# Nanobody recognition of a MIP18 family-like protein

The target was a MIP18 family-like domain-containing protein from Bacilli.

Target sequence: MRVVTEEQVRTVLMDVLDPEIQIDIVNLGMVYGIDIQDGGKRVKVTVTLTTMGCPLFDDIKEQIIEKVSELEGVEEVDVELTFDPPWDKEMMSEEAKLVFKYLF

Starting nanobody (VHH, 124 residues): EVQLVESGGGLVQPGGSLRLSCAASGFIDSILLAGWFRQAPGQEREFVALILTDTGGTDYSDSAKGRFTISRDNAKNTVYLQMNSLKPEDTGVYFCAAIEKRIVGSRKRIGFYWGQGTQVTVSS

Predicted complex (target, then binder):
């Protein structure tokens, strides 16, 4: 059995949506860190909130815990909120920036 | 689900031309935007061109303007990138991308789809 990787965690986080924008938190540049602990049994995810949406941290936190806990070997998920550095729209992926330029 | 398949890449001399194709299949009715990105070795993926499916409006990166043309054949569900006056700096893997907007439950969802990429090499 292999230890969960940061890449695997990042992949499932692409199913976690900002409740106002409906774009995943990875493409929005909201994921500041992923820390694999205790041989893969514990995962800590550090996130921020955007100024473009209503901050519903509890909803985002619940989605993160749900999705990351589905990964094999993960027993505990911690979610940390930070605003250092403050979120900026330039942190978004290039494809997410296109959504705002052309589709909103 | 949307599936994208690129074709048309290859080796070409500087000043030459290539036409890339991106065939879309699956639930394509919800696609609002299709486009092309490229990635040179050791660099981040960069925007090249896009086309809006509702208006046919297009936009290009500064490096593509005047040399590349994006177009769409609705009957074939295919997006094309005509690349002329190719330069060595255009070398890279070219990815087709599509952006969809659909309702999932009570919320709208923005989805991003990518093809597998096609290699373009411009070398003398």

The site combined a helical stretch of the target, Glu94 to Leu103, with a neighbouring patch that included Asp15, Leu17, Gln22 and Ile23. The starting nanobody met the helical stretch with all three complementarity-determining regions (CDRs) and part of its framework, while CDR3 also reached the patch.

Structures and outcomes alike were computed rather than measured, with every effect on binding inferred from a predicted interface. Each design introduced one mutation into the incumbent, the best nanobody so far, and was compared with it.

## 1. Leu33→Ile

Leu33→Ile, in CDR1, came out ahead in the prediction and became the incumbent. Leucine had rested against target Tyr102, whereas isoleucine reached Leu103 as well. Elsewhere, binder Phe37 gained contact with target Glu95, and binder Arg107 lost its salt bridge to target Asp59. Branching closer to the backbone probably suited this hydrophobic surface.

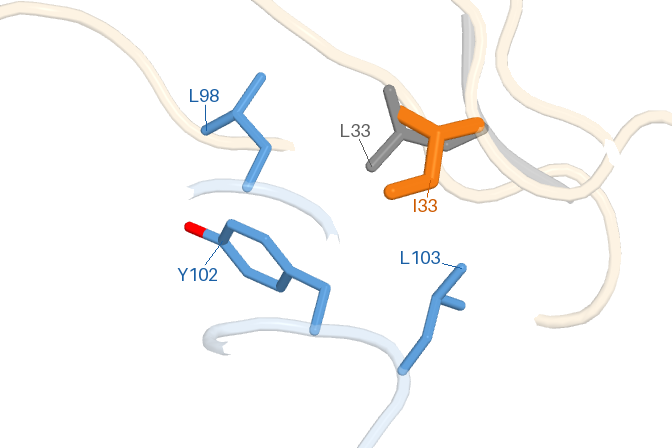
Leu33→Ile is shown with the old side chain in gray, the new one in orange, and target Leu98, Tyr102 and Leu103 in blue. Dashes in these pictures mark polar contacts in a single prediction; the description keeps to bonds found in a majority of the models.

## 2. Leu32→Lys

Leu32→Lys, also in CDR1, was expected to help and was carried forward. Both side chains lay against target Leu103, and binder Ile33 now also met target Leu98. Lysine may have supplied enough hydrocarbon for packing while offering a charged tip to water.

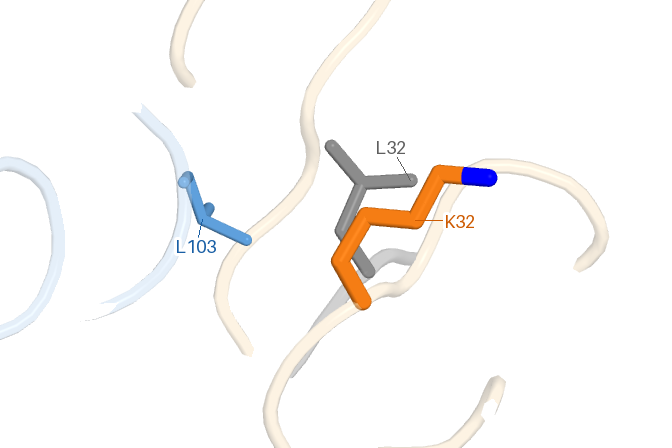
Leu32→Lys is shown beside target Leu103.

## 3. Ile99→Trp

Ile99→Trp, in CDR3, fell far behind in the prediction. Isoleucine had packed against target Val99, but the tryptophan variant could not be placed reliably on the target. The indole was probably too bulky for this part of the interface.

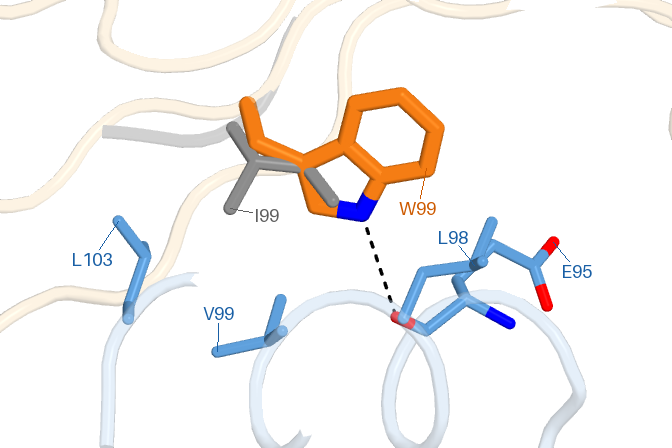
Ile99→Trp appears with target Glu95, Leu98, Val99 and Leu103.

## 4. Ile33→Val

With Ile33→Val, the nanobody was expected to be a much weaker binder. Isoleucine had spanned target Leu98, Tyr102 and Leu103, of which valine kept only Leu103. Binder Lys108 also lost contact with target Phe104. Valine shares isoleucine's branching but is one carbon smaller, which suggested that reach mattered as well as shape.

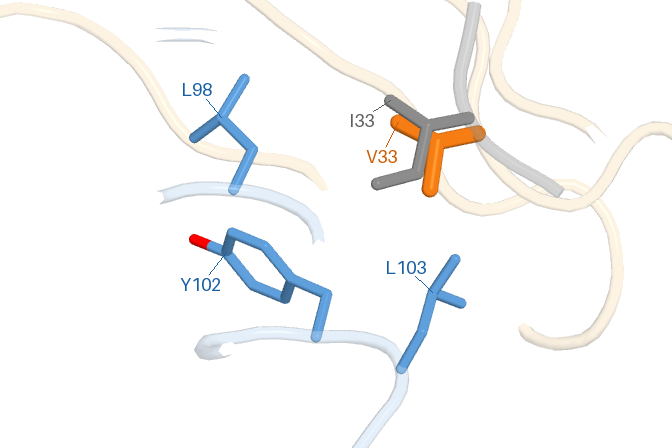
Ile33→Val is drawn with target Leu98, Tyr102 and Leu103.

## 5. Lys108→Gly

Lys108→Gly, in CDR3, came out about level in the prediction, and the incumbent stayed. Lysine had leaned on target Phe104, while glycine only grazed target Ile21 and Gln22. The lysine's packing apparently contributed little.

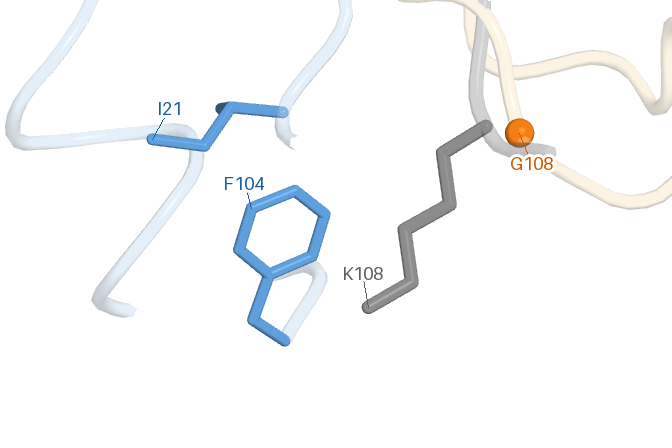
Lys108→Gly is shown with target Ile21 and Phe104.

## 6. Ile110→Trp

The CDR3 mutation Ile110→Trp was expected to hurt. Tryptophan kept isoleucine's contacts with target Ile23, Val99 and Phe104, added packing against Gln22 and Leu103, and hydrogen-bonded to the backbone of target Ile21. However, binder Lys101 lost contact with target Leu103, as did binder Lys108 with target Phe104. The large ring may have won its contacts at the expense of the surrounding loop's fit.

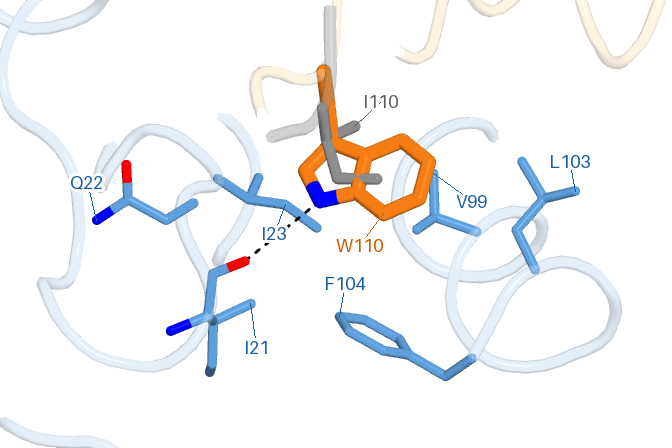
Ile110→Trp appears among target Ile21, Gln22, Ile23, Val99, Leu103 and Phe104.

## 7. Glu100→Ala

Glu100→Ala, in CDR3, was expected to give a stronger binder and became the incumbent. Neither residue touched the target consistently, so the effect was presumably indirect, perhaps a resettling of the loop. Binder Arg109 gained a salt bridge to target Asp15 and a hydrogen bond to the backbone of Met14, and binder Ile99 reached target Glu95. In exchange, binder Lys101 and Arg107 lost hydrogen bonds to the target backbone at Leu103 and Pro19, respectively, and binder Lys108 left target Phe104.

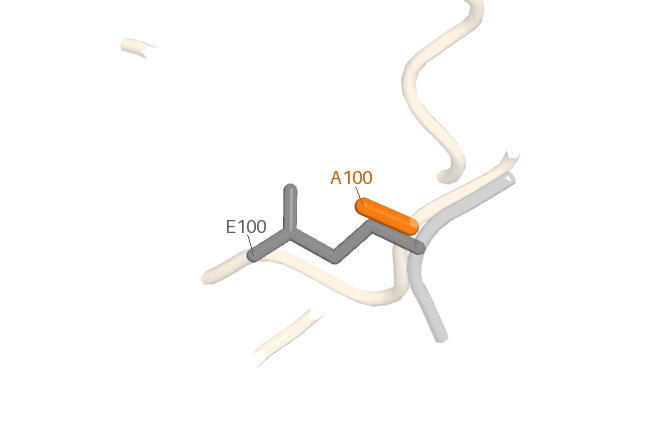
Glu100→Ala is shown with no target residue near enough to be drawn.

## 8. Ile33→Phe

Ile33→Phe came out behind the incumbent in the prediction. The ring retained contact with target Leu98, Tyr102 and Leu103 and added Val99, but binder Phe37 lost target Leu98 and binder Ile99 lost target Glu95. Together with the leucine and valine variants, this suggested a space best matched by isoleucine's size and shape.

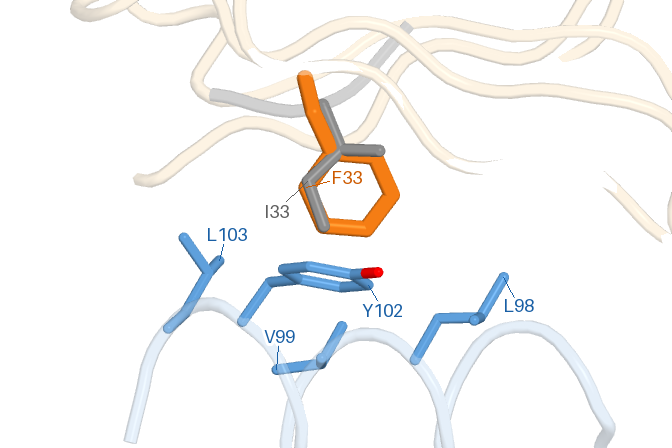
Ile33→Phe is drawn with target Leu98, Val99, Tyr102 and Leu103.

## 9. Lys108→Arg

Lys108→Arg left predicted binding essentially unchanged and was not adopted. Either side chain merely brushed target Leu17 and Gln22. As with glycine, the result pointed to a tolerant position at the rim of the interface.

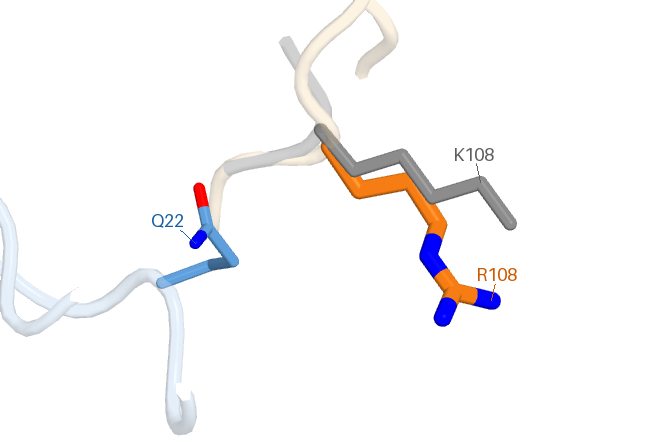
Lys108→Arg is shown beside target Gln22.

## 10. Lys32→Arg

Lys32→Arg was expected neither to help nor to hurt appreciably, so lysine remained. Arginine preserved the contact with target Leu103, consistent with either long, positively charged side chain serving here.

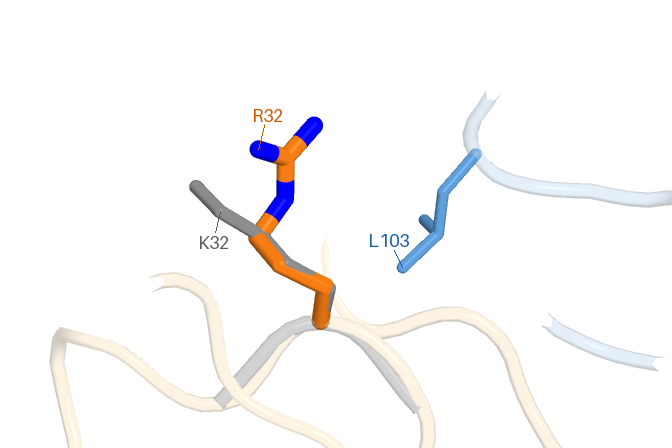
Lys32→Arg appears next to target Leu103.

## 11. Asp59→Ala

Asp59→Ala, in the binder's CDR2, was expected to hurt greatly. Aspartate had formed a salt bridge with target Lys101 and had both hydrogen-bonded to and packed against target Tyr102. With alanine, the model found no dependable arrangement of the complex. A methyl group can replace neither polar interaction, so the carboxylate was probably an anchor.

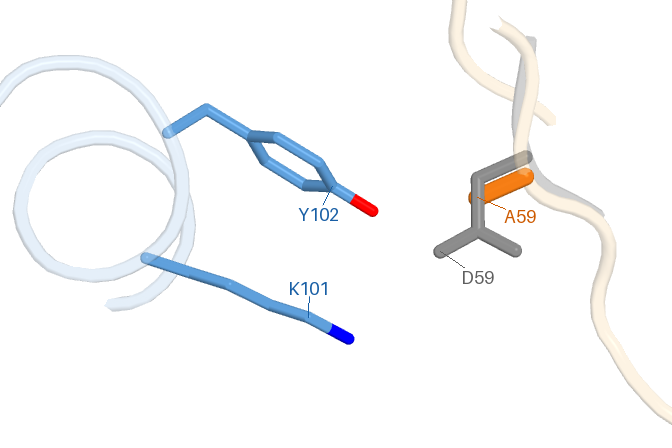
Asp59→Ala is laid onto the earlier design's pose, with target Lys101 and Tyr102.

## 12. Arg109→Ile

Arg109→Ile, in CDR3, was expected to yield a weaker binder. Isoleucine still lay against target Leu17, but the salt bridge to target Asp15 and the hydrogen bond to the backbone of Met14 disappeared. Hydrophobic contact alone seemed unable to replace the guanidinium group.

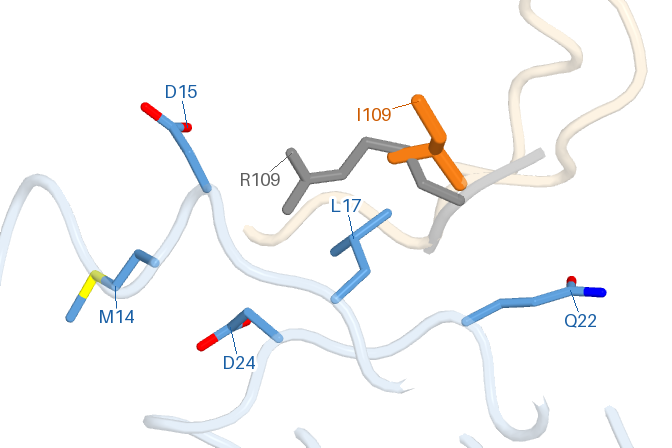
Arg109→Ile is shown with target Met14, Asp15, Leu17, Gln22 and Asp24.

## 13. Ile99→Tyr

The prediction put Ile99→Tyr far behind. In the incumbent, isoleucine nestled against target Glu95, Leu98 and Val99, whereas tyrosine left the binding geometry uncertain. The parallel with tryptophan suggested too little room for a large aromatic ring.

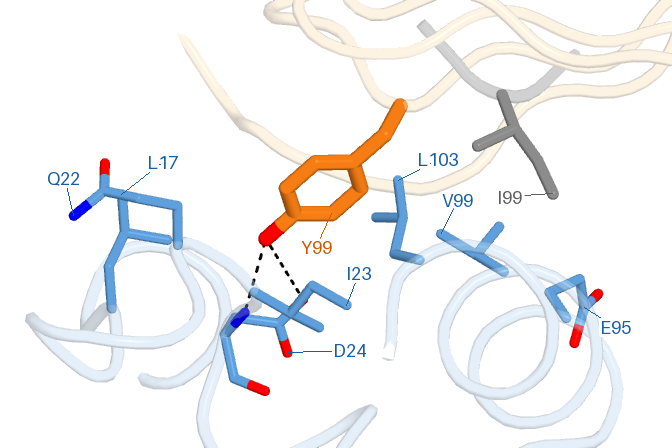
Ile99→Tyr appears with target residues including Ile23, Glu95, Val99 and Leu103.

## 14. Lys101→Ile

Lys101→Ile, in the binder's CDR3, was expected to weaken binding sharply. Contact with target Leu103 survived, but binder Ile99 lost target Glu95, and binder Arg109 lost its hydrogen bond to the backbone of target Met14. The local contact did not explain so large an effect, although the losses elsewhere hinted at a shifted loop.

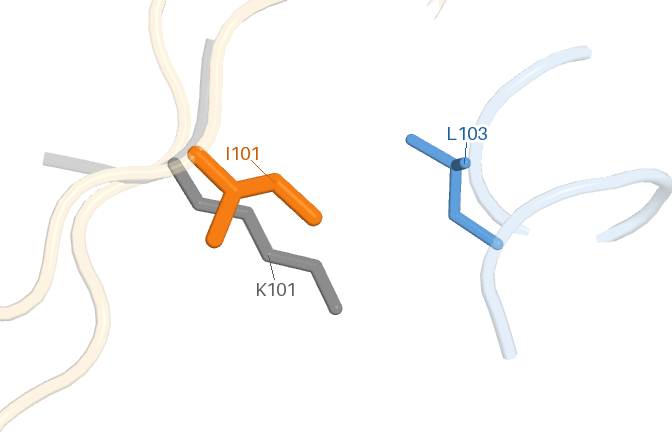
Lys101→Ile is drawn beside target Leu103.

## 15. Lys101→Trp

Lys101→Trp came out far behind in the prediction. Where the binder's lysine had packed against target Leu103, tryptophan only skimmed target Phe104. Both hydrophobic replacements had fared poorly, so lysine's flexibility, its charge or both may have mattered.

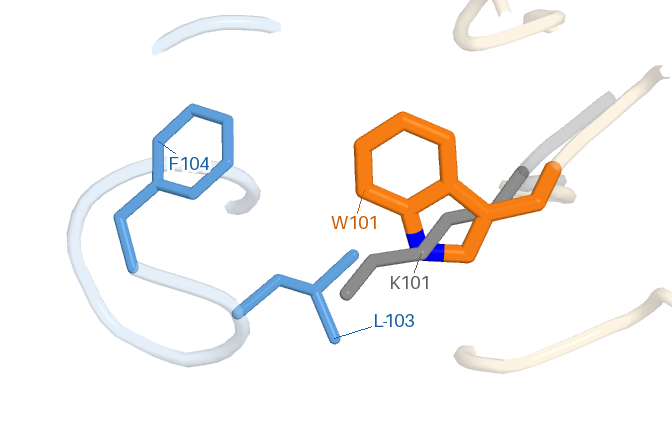
Lys101→Trp is shown with target Leu103 and Phe104.

## 16. Ile110→Thr

The Ile110→Thr design was expected to be a far weaker binder. Isoleucine had contacted target Ile23 and Val99 while its backbone hydrogen-bonded to that of target Gln22. No trustworthy placement emerged with threonine. The position appeared to need a medium-sized hydrophobic group, threonine being too small or polar and tryptophan too large.

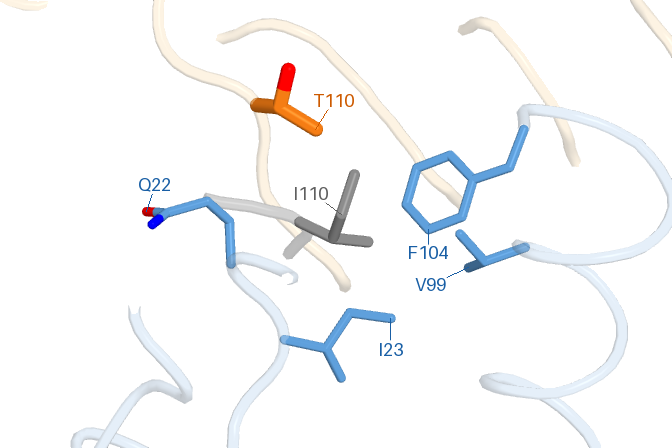
Ile110→Thr is overlaid on the earlier design's pose, with target Gln22, Ile23, Val99 and Phe104.

## 17. Phe112→Lys

Phe112→Lys, in CDR3, was expected to hurt severely. The phenyl ring had joined both parts of the site, touching target Ile23 and Asn27 as well as Glu95, Ala96 and Val99. The lysine variant could not be positioned with confidence. Losing the broad ring and bringing a charge into its place were both plausible causes.

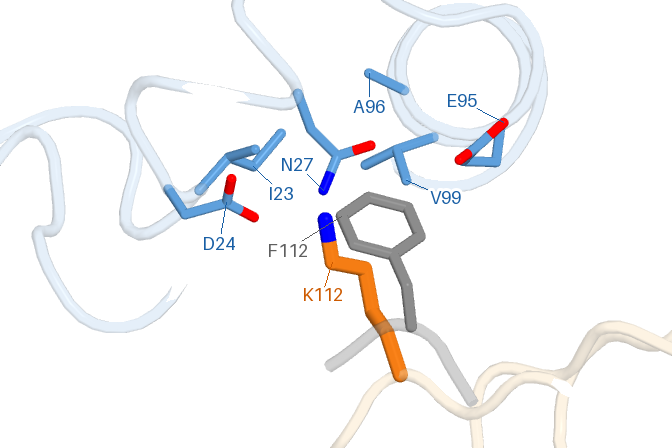
Phe112→Lys is laid onto the earlier design's pose, with target Ile23, Asp24, Asn27, Glu95, Ala96 and Val99.

## The resulting design and what the target favored

The best nanobody was design 7, which carried Leu33→Ile, Leu32→Lys and Glu100→Ala. It came out far ahead of the start in the prediction, with a confidently modelled interface.

Final sequence: EVQLVESGGGLVQPGGSLRLSCAASGFIDSIKIAGWFRQAPGQEREFVALILTDTGGTDYSDSAKGRFTISRDNAKNTVYLQMNSLKPEDTGVYFCAAIAKRIVGSRKRIGFYWGQGTQVTVSS

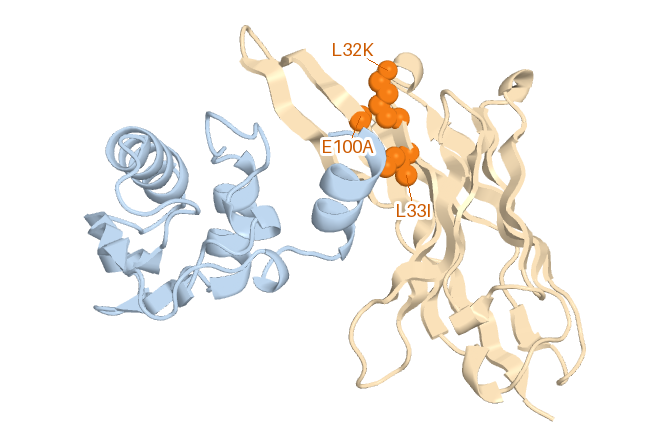
The final complex is shown with the target in pale blue, the binder in pale orange, and side chains that differ from the start as orange spheres.

The predictions favored a closely fitted hydrophobic surface over target Leu98, Val99, Tyr102, Leu103 and Ile23. On the binder, this meant isoleucine at positions 33, 99 and 110 and phenylalanine at 112. Binder Phe37, Phe47, Leu50, Leu52 and Trp114 completed the surface but were never varied.

Around this core, they favored complementary charges: binder Asp59 opposite target Lys101, and binder Arg109 opposite target Asp15. Elsewhere on the binder, they preferred lysine at 101, lysine or arginine at 32, and alanine over glutamate at 100, while position 108 accepted lysine, arginine or glycine.

The changes to avoid, by the same predictions, were aromatic rings at binder positions 33, 99 and 110, smaller side chains at 33 and 110, lysine at 112, and nonpolar replacements at 59, 101 and 109. Bulkier residues could touch more of the target and still come out behind, apparently because they disturbed their neighbours' fit.